The target was a PIN domain-containing protein from Cyanophyceae. Its site combined a largely hydrophobic helical surface, bordered by charged side chains, with a polar loop.

Target sequence: MNGMKLDYLIDTNIFISLFNDQLSEPIPDSQLGYSIITKIELLSFTSLSEEEEKLIRTSLKSLSEISLNSNIADIAEKTIQLRQKYNLKIPDAIIVSSAWETQSILITNDQQLKKINEIEIISLGTKTP

Starting minibinder, 63 residues: SPRREELERLLRETQAHLRRVQRKYRRGEGDPAALARLERFAKALIELIQIQIRREIRKEAAQ

Here is the predicted structure of the unmutated complex.
């Protein structure tokens, strides 16, 4: 976070909903970021076309990326604690730990994460079929 | 600022992608469902970039 304050960390499911025009509430007009885990998850879909991949990569350049290499020890320790306390899968625990480490609000629609008390979590409404 | 200039470059690149997708759709080139999906992707990503450009302008005005 080279001199940049991060307001919100956007979870993978929110990007997926945004890309599919399924959000009924706007993404906050704030300083937005994402975990390297979310980048990996978004770009790992084997069904992505070359054009879709390029659009995702271009847009992530506009946001703040939380990498593991500059905060790895602190994030790893928080990840261990969160997994022990909440039985989270490793990708989720790293994302939550990244929000905890950066003191950012996690935006996610994963209801399983709502029980986590160490960070503030908000959800965004989705369109009903 | 260098960050704002980078974001504006990314915006232009994404807008160019959107125009190409829209042109293919109008010409009936390729799978129309896939092109509609690319259009949604591009428009959503333009929104994210514009949010960050507005943030950069606000930061510049605050110094």
């Amino acid at each position: 976070m080279n001199g940049m304050k991060l307001d919100y960390l956007i979870d993978t499911n929110i990007f997926i909903s945004l890309f599919n025009d399924q959000l009924s509430e706007p993404i906050p007009d704030s300083q937005l970021g994402y975990s390297i885990i979310t980048k990996i998850e978004l770009l790992s879909f084997t069904s992505l076309s070359e054009e879709e991949e390029k659009l995702i990569r271009t847009s992530l350049k506009s946001l703040s990326e939380i990498s593991l290499n500059s905060n790895i020890a602190d994030i790893a320790e928080k990840t261990i604690q969160l997994r022990q306390k909440y039985n989270l899968k490793i990708p989720d625990a790293i994302i939550v730990s990244s929000a905890w480490e950066t003191q950012s609000i996690l935006i996610t629609n994963d209801q399983q994460l709502k029980k986590i008390n160490e960070i503030e979590i908000i959800s965004l409404g989705t369109k009903t079929p | 600022s260098p960050r704002r200039e980078e974001l504006e470059r990314l915006l232009r690149e994404t807008q160019a992608h959107l125009r190409r997708v829209q042109r293919k759709y109008r010409r009936g080139e390729g799978d129309p469902a896939a092109l509609a999906r690319l259009e949604r992707f591009a428009k959503a990503l333009i929104e994210l970039i514009q949010i960050q450009i507005r943030r950069e302008i606000r930061k510049e005005a605050a110094q």

The binder's second helix ran from the target's Glu52, across Leu55, Phe19 and Leu18, to the loop bearing Asp29 and Ser30. Its first helix lay along the target from Lys54 to Ser62. All structures and binding effects described here were inferred by computation rather than observed. Each design was compared with the parent sequence, the best binder up to that point, and its mutations were kept only where stated.

I49Y + K59W was predicted to diminish affinity sharply. In the parent sequence, Ile49 rested against target Ser62 and Lys59 only grazed target Met4. The mutant could not be placed reliably, so crowding by the tyrosine was a plausible but unconfirmed cause.

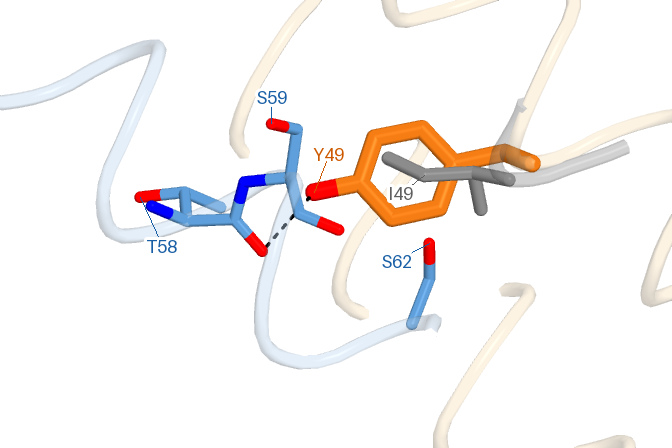
I49Y, with the old side chain in gray, the new one in orange, and target Thr58, Ser59 and Ser62 in blue. Dashes in these pictures mark polar contacts in a single prediction; the text counts only contacts that most of the models share.

R37Q + I51P was modelled as a much worse binder. Glutamine reduced the salt bridge with target Glu52 to a hydrogen bond. Proline still touched target Asp29, but binder Leu48 lost target Ile27. Both the missing charge and proline's tendency to disrupt helices could have contributed.

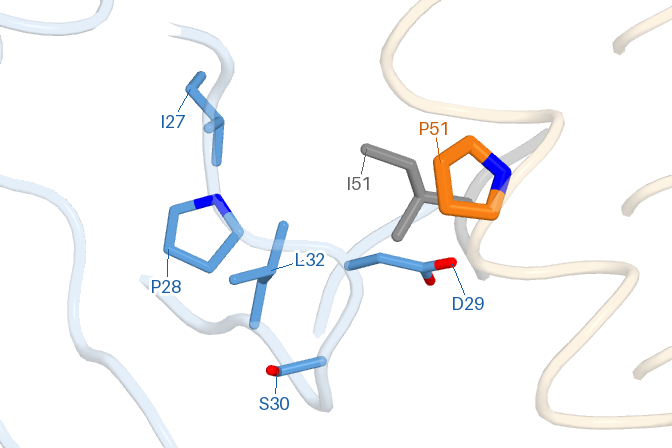
I51P beside target Ile27, Asp29 and Leu32.

In the L48V + I51H variant, predicted recognition of the target was poorer. Binder Leu48 had reached target Leu18 and Ile27, whereas the shorter valine merely brushed Ser62 and Leu63. Histidine preserved the contact with target Asp29. Lost hydrophobic packing was a likely cost, although the two mutations were not separated.

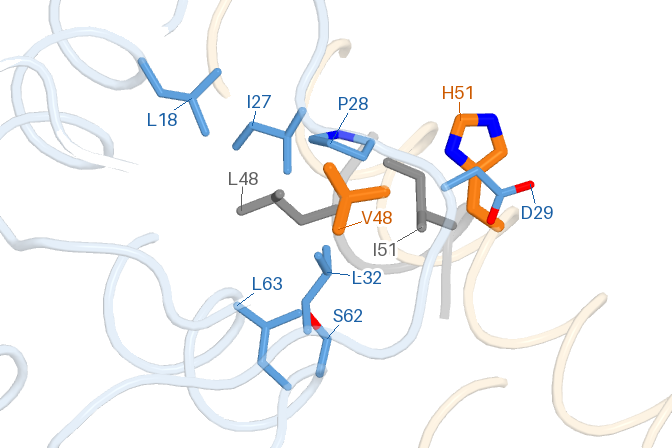
L48V + I51H among target Leu18, Ile27, Asp29 and Leu63.

L10M + R37W seemed to lower the computed affinity greatly. Binder Leu10 had lain against target Thr58 and Lys61, and binder Arg37 had paired with target Glu52. Tryptophan could not supply that charge, but no dependable complex emerged to show which change mattered.

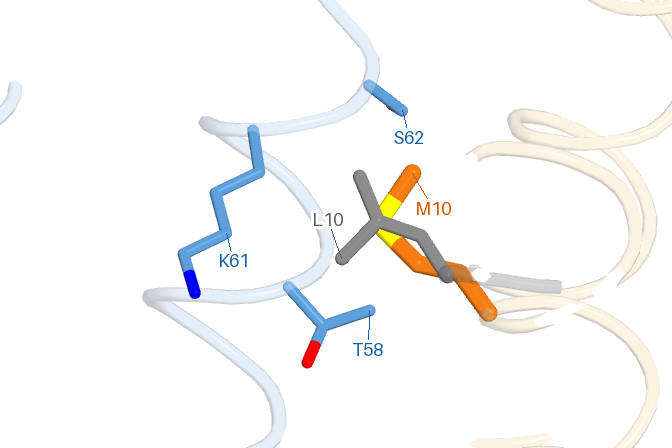
L10M near target Thr58, Lys61 and Ser62.

I51L was expected to be a worse binder. Leucine still met target Asp29, yet binder Leu48 shifted from target Leu18 and Ile27 to Leu63, and binder Gln52 lost its hydrogen bond to the target's Ser30 backbone. Although binder Arg55 gained a bond to target Gln31, isoleucine's shape apparently supported the neighbouring contacts better.

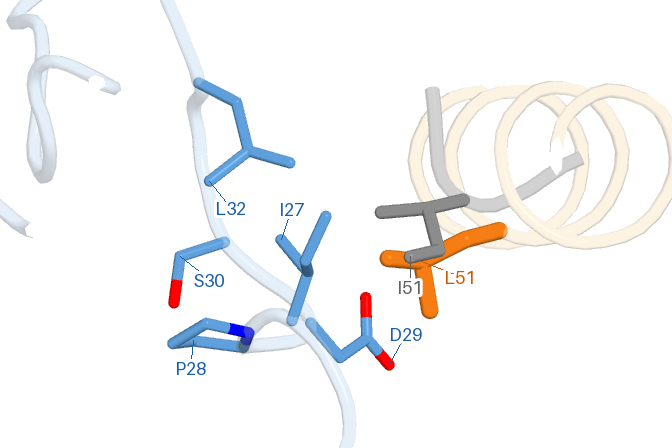
I51L beside target Ile27, Asp29 and Ser30.

In the L7Y + L38K variant, modelled recognition was far poorer. Binder Leu7 had contacted target Ser62, and binder Leu38 had leaned on target Glu51 and Glu52. Lysine might have complemented those glutamates, but the binding geometry was too uncertain to explain the result.

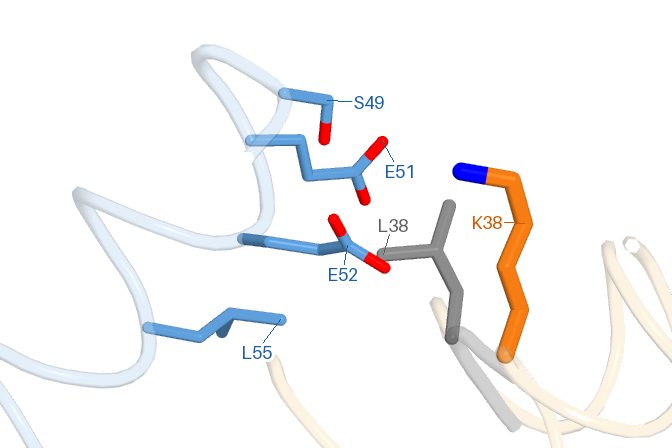
L38K near target Glu51, Glu52 and Leu55.

Q52F was predicted to weaken binding severely. Binder Gln52 had hydrogen-bonded to the target's Ser30 backbone while resting on Leu63. The mutant had no trustworthy placement, perhaps because phenylalanine added bulk while removing a partner for the target's backbone.

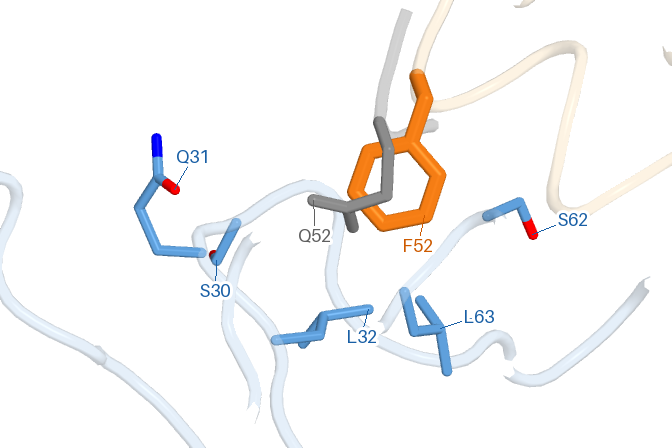
Q52F among target Ser30, Leu32 and Leu63.

L48Y was computed to be a far worse binder. The leucine had fitted against target Leu18 and Ile27, whereas the tyrosine design gave no reliable arrangement. A larger ring with a polar tip probably suited this hydrophobic patch poorly.

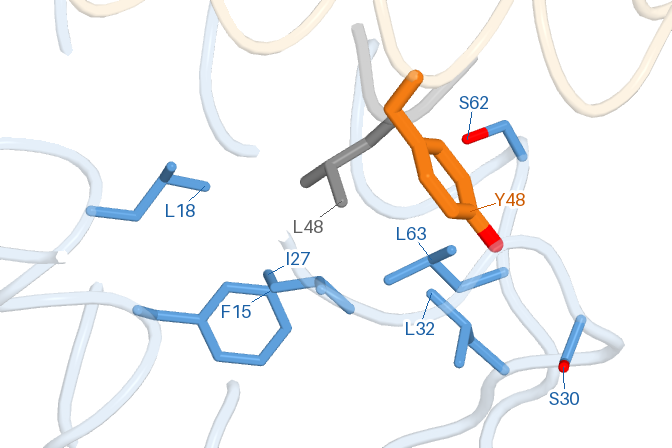
L48Y among target Phe15, Leu18, Ile27 and Leu63.

In the R55Q variant, predicted recognition was far better. Arginine had simply lain against target Ser30. Glutamine kept that contact and added hydrogen bonds to the backbone and side chain of target Asp29, suggesting that a shorter, neutral residue fitted the loop more closely. This design became the parent sequence.

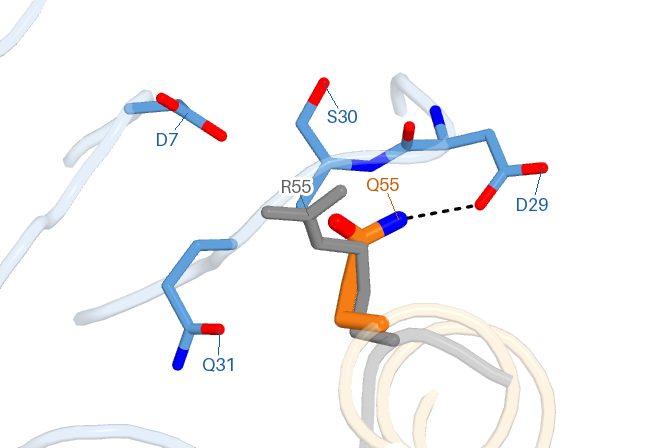
R55Q beside target Asp29, Ser30 and Gln31.

A44W + Q55N appeared to diminish the modelled affinity. Alanine had sat against target Leu18 and Phe19, whereas tryptophan met Leu18 and Ile27 in a shifted complex lacking the salt bridge from binder Arg37 to target Glu52. Asparagine lost the bonds to target Asp29 and only skimmed Gln31. Either added bulk or reduced reach could have been responsible.

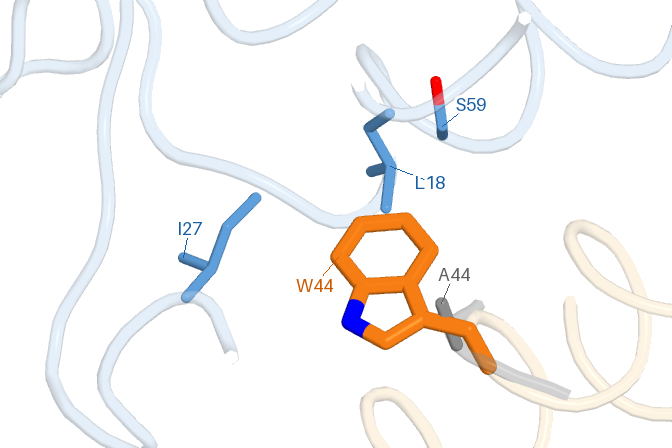
A44W near target Leu18, Ile27 and Ser59, with the old binder laid onto the new pose.

R3D + F41L was predicted to be a better binder. Arginine's hydrogen bonds to the backbone of target Lys61 and Ser62 disappeared, and aspartate made no lasting contact, but binder Pro2 settled against those same residues. Leucine retained phenylalanine's contacts with target Phe19, Glu52 and Leu55, though not Ile56. Elsewhere, binder His17 gained a hydrogen bond to target Glu51, while binder Gln52 lost its bond to target Ser30. The benefit may have come from this overall resettling, and both mutations entered the parent sequence.

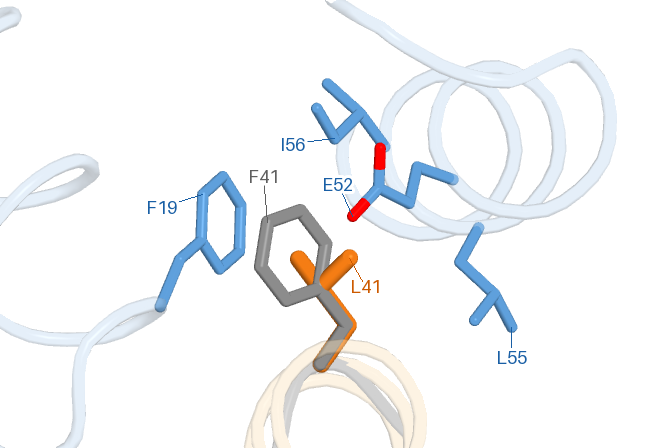
F41L among target Phe19, Glu52, Leu55 and Ile56.

In the A42I + Q52F variant, computed recognition was much poorer. Isoleucine pressed against target Leu55, which alanine had scarcely reached, and phenylalanine kept glutamine's contact with target Leu63. However, binder Pro2 left target Lys61 and Ser62, and binder Arg40 left target Asp21. The result agreed with that of Q52F alone, leaving the effect of A42I unresolved.

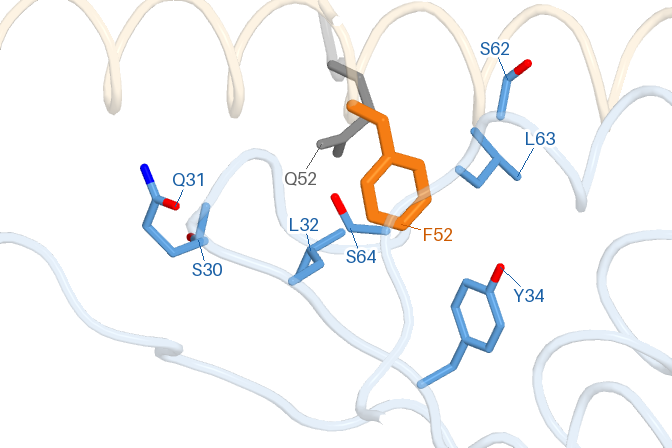
Q52F near target Ser30, Leu32, Tyr34 and Leu63.

L7H + I51Q was expected to reduce affinity substantially. Histidine added a hydrogen bond to the target's backbone at Ser62, and glutamine added one at Pro28. Yet isoleucine's packing against target Ile27 and Leu32 vanished, as did the binder's Pro2 contacts and the bond from its His17 to target Glu51. New polar bonds apparently did not repay these losses.

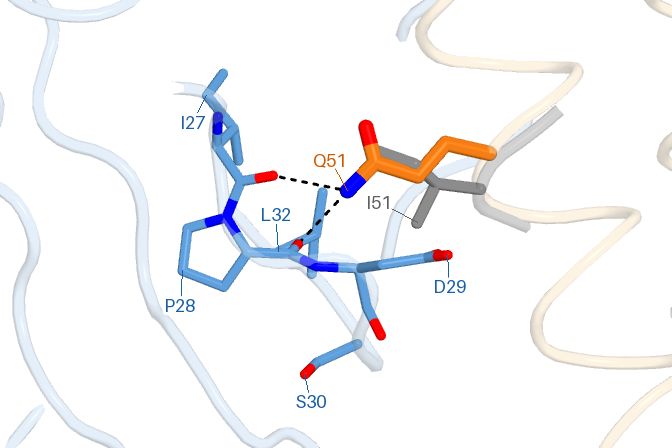
I51Q beside target Ile27, Pro28, Asp29 and Leu32.

L7M + R37S was modelled as a far weaker binder. Methionine touched target Ser62 as leucine had, but serine hardly reached target Glu52, and binder Pro2 again disengaged. Losing arginine's salt bridge was a plausible cost, despite a new one between binder Lys24 and target Glu51.

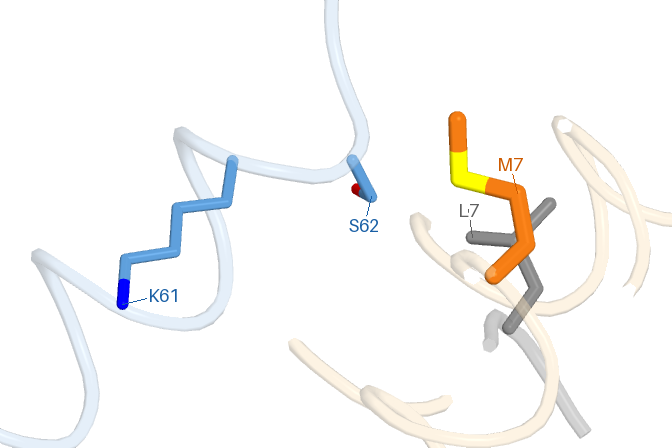
L7M near target Lys61 and Ser62.

In the L10M + Q55V variant, predicted recognition was better. Methionine exchanged leucine's contact with target Thr58 for Lys61 and Ser62. Valine gave up the hydrogen bonds to target Asp29 but stayed against Ser30 and Gln31, while binder Gln52 regained target Leu32 and its bond to the Ser30 backbone. Hydrogen bonding from position 55 thus seemed dispensable, and the tolerance of methionine here cast suspicion on R37W in the earlier pairing. Both mutations joined the parent sequence, although neither could be credited alone.

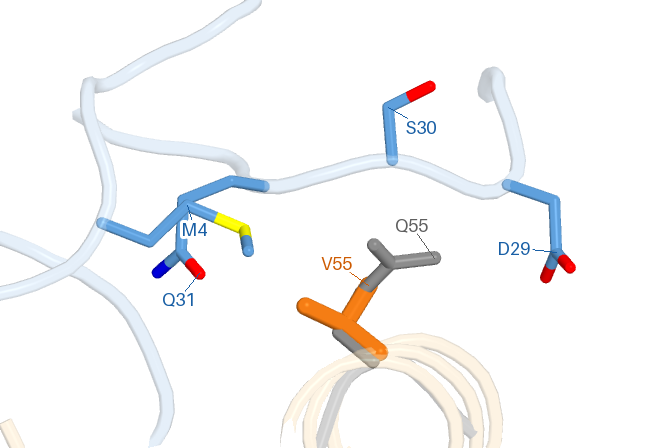
Q55V beside target Asp29, Ser30 and Gln31.

D3R seemed to diminish the computed affinity. Unlike the disengaged aspartate, the restored arginine bonded to the backbone of target Lys61 and Ser62. However, binder Pro2 lost its packing there, and binder Glu6 lost its salt bridge to target Lys61. This reversal isolated a preference for aspartate, possibly because arginine competed with its neighbours for the same surface.

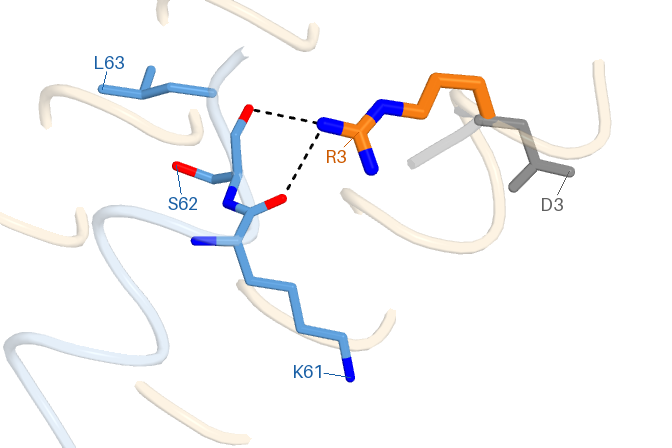
D3R near target Lys61, Ser62 and Leu63.

P2L + L45Y was predicted to be a much worse binder. Leucine barely reached target Lys61, where proline had covered both Lys61 and Ser62, and the salt bridge from binder Glu6 was lost. Tyrosine maintained the contacts with target Thr58 and Ser59 and added a bond to the Thr58 backbone. A loosened binder N-terminus offered one explanation, though tyrosine's bulk could not be excluded.

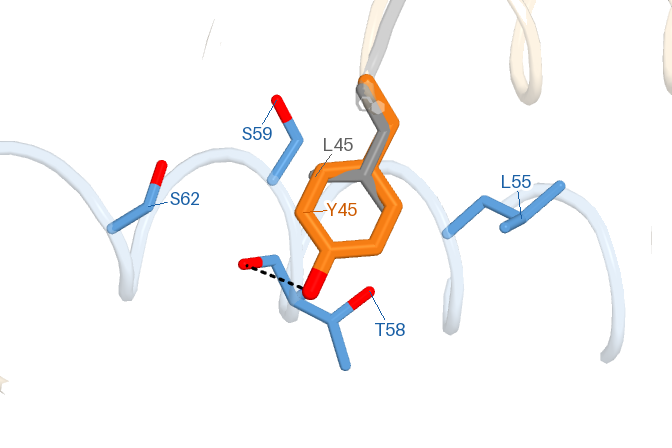
L45Y among target Leu55, Thr58, Ser59 and Ser62.

The highest-ranked design carried R3D + L10M + F41L + R55V and was predicted to bind far better than the starting sequence, with a confidently modelled interface.

Final sequence: SPDREELERMLRETQAHLRRVQRKYRRGEGDPAALARLERLAKALIELIQIQIRVEIRKEAAQ

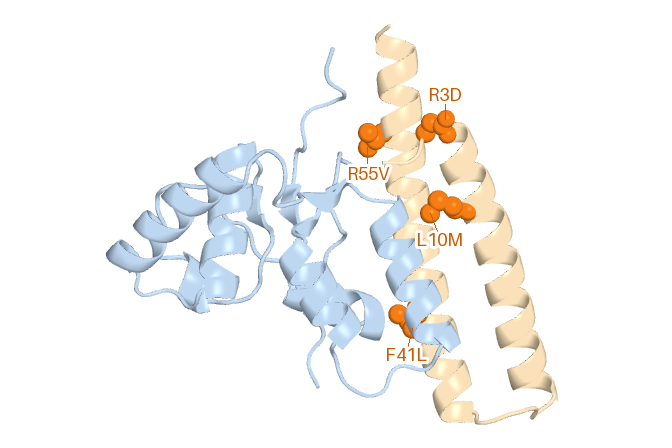
The final complex, with the target in pale blue, the binder in pale orange, and side chains differing from the start as orange spheres.

Taken together, the predictions favored modestly sized hydrophobic side chains along the binder's second helix. Binder Leu41 covered target Phe19 and Leu55, binder Ala44 and Leu48 met target Leu18, and binder Leu45 lay on target Thr58 and Ser59. At the target's Asp29 loop, they favored isoleucine over leucine at binder position 51, a glutamine able to bond to backbone at 52, and a neutral residue at 55 that still reached target Ser30, either glutamine or valine.

Around this core, the preferred designs matched the target's charges, pairing binder Arg37 with target Glu52, binder Arg54 and Arg58 with target Asp29, and binder Glu6 with target Lys61. Binder Pro2, Leu7 and Met10 gathered around target Ser62. The clearest binder residues to avoid were tyrosine at 48, phenylalanine at 52, and arginine at 3 or 55. Paired mutations argued less directly against replacing Pro2 or Arg37, shortening Leu48, or placing aromatics at 44, 45 or 49. Extra hydrogen bonds generally brought no predicted advantage when existing packing was lost along the way.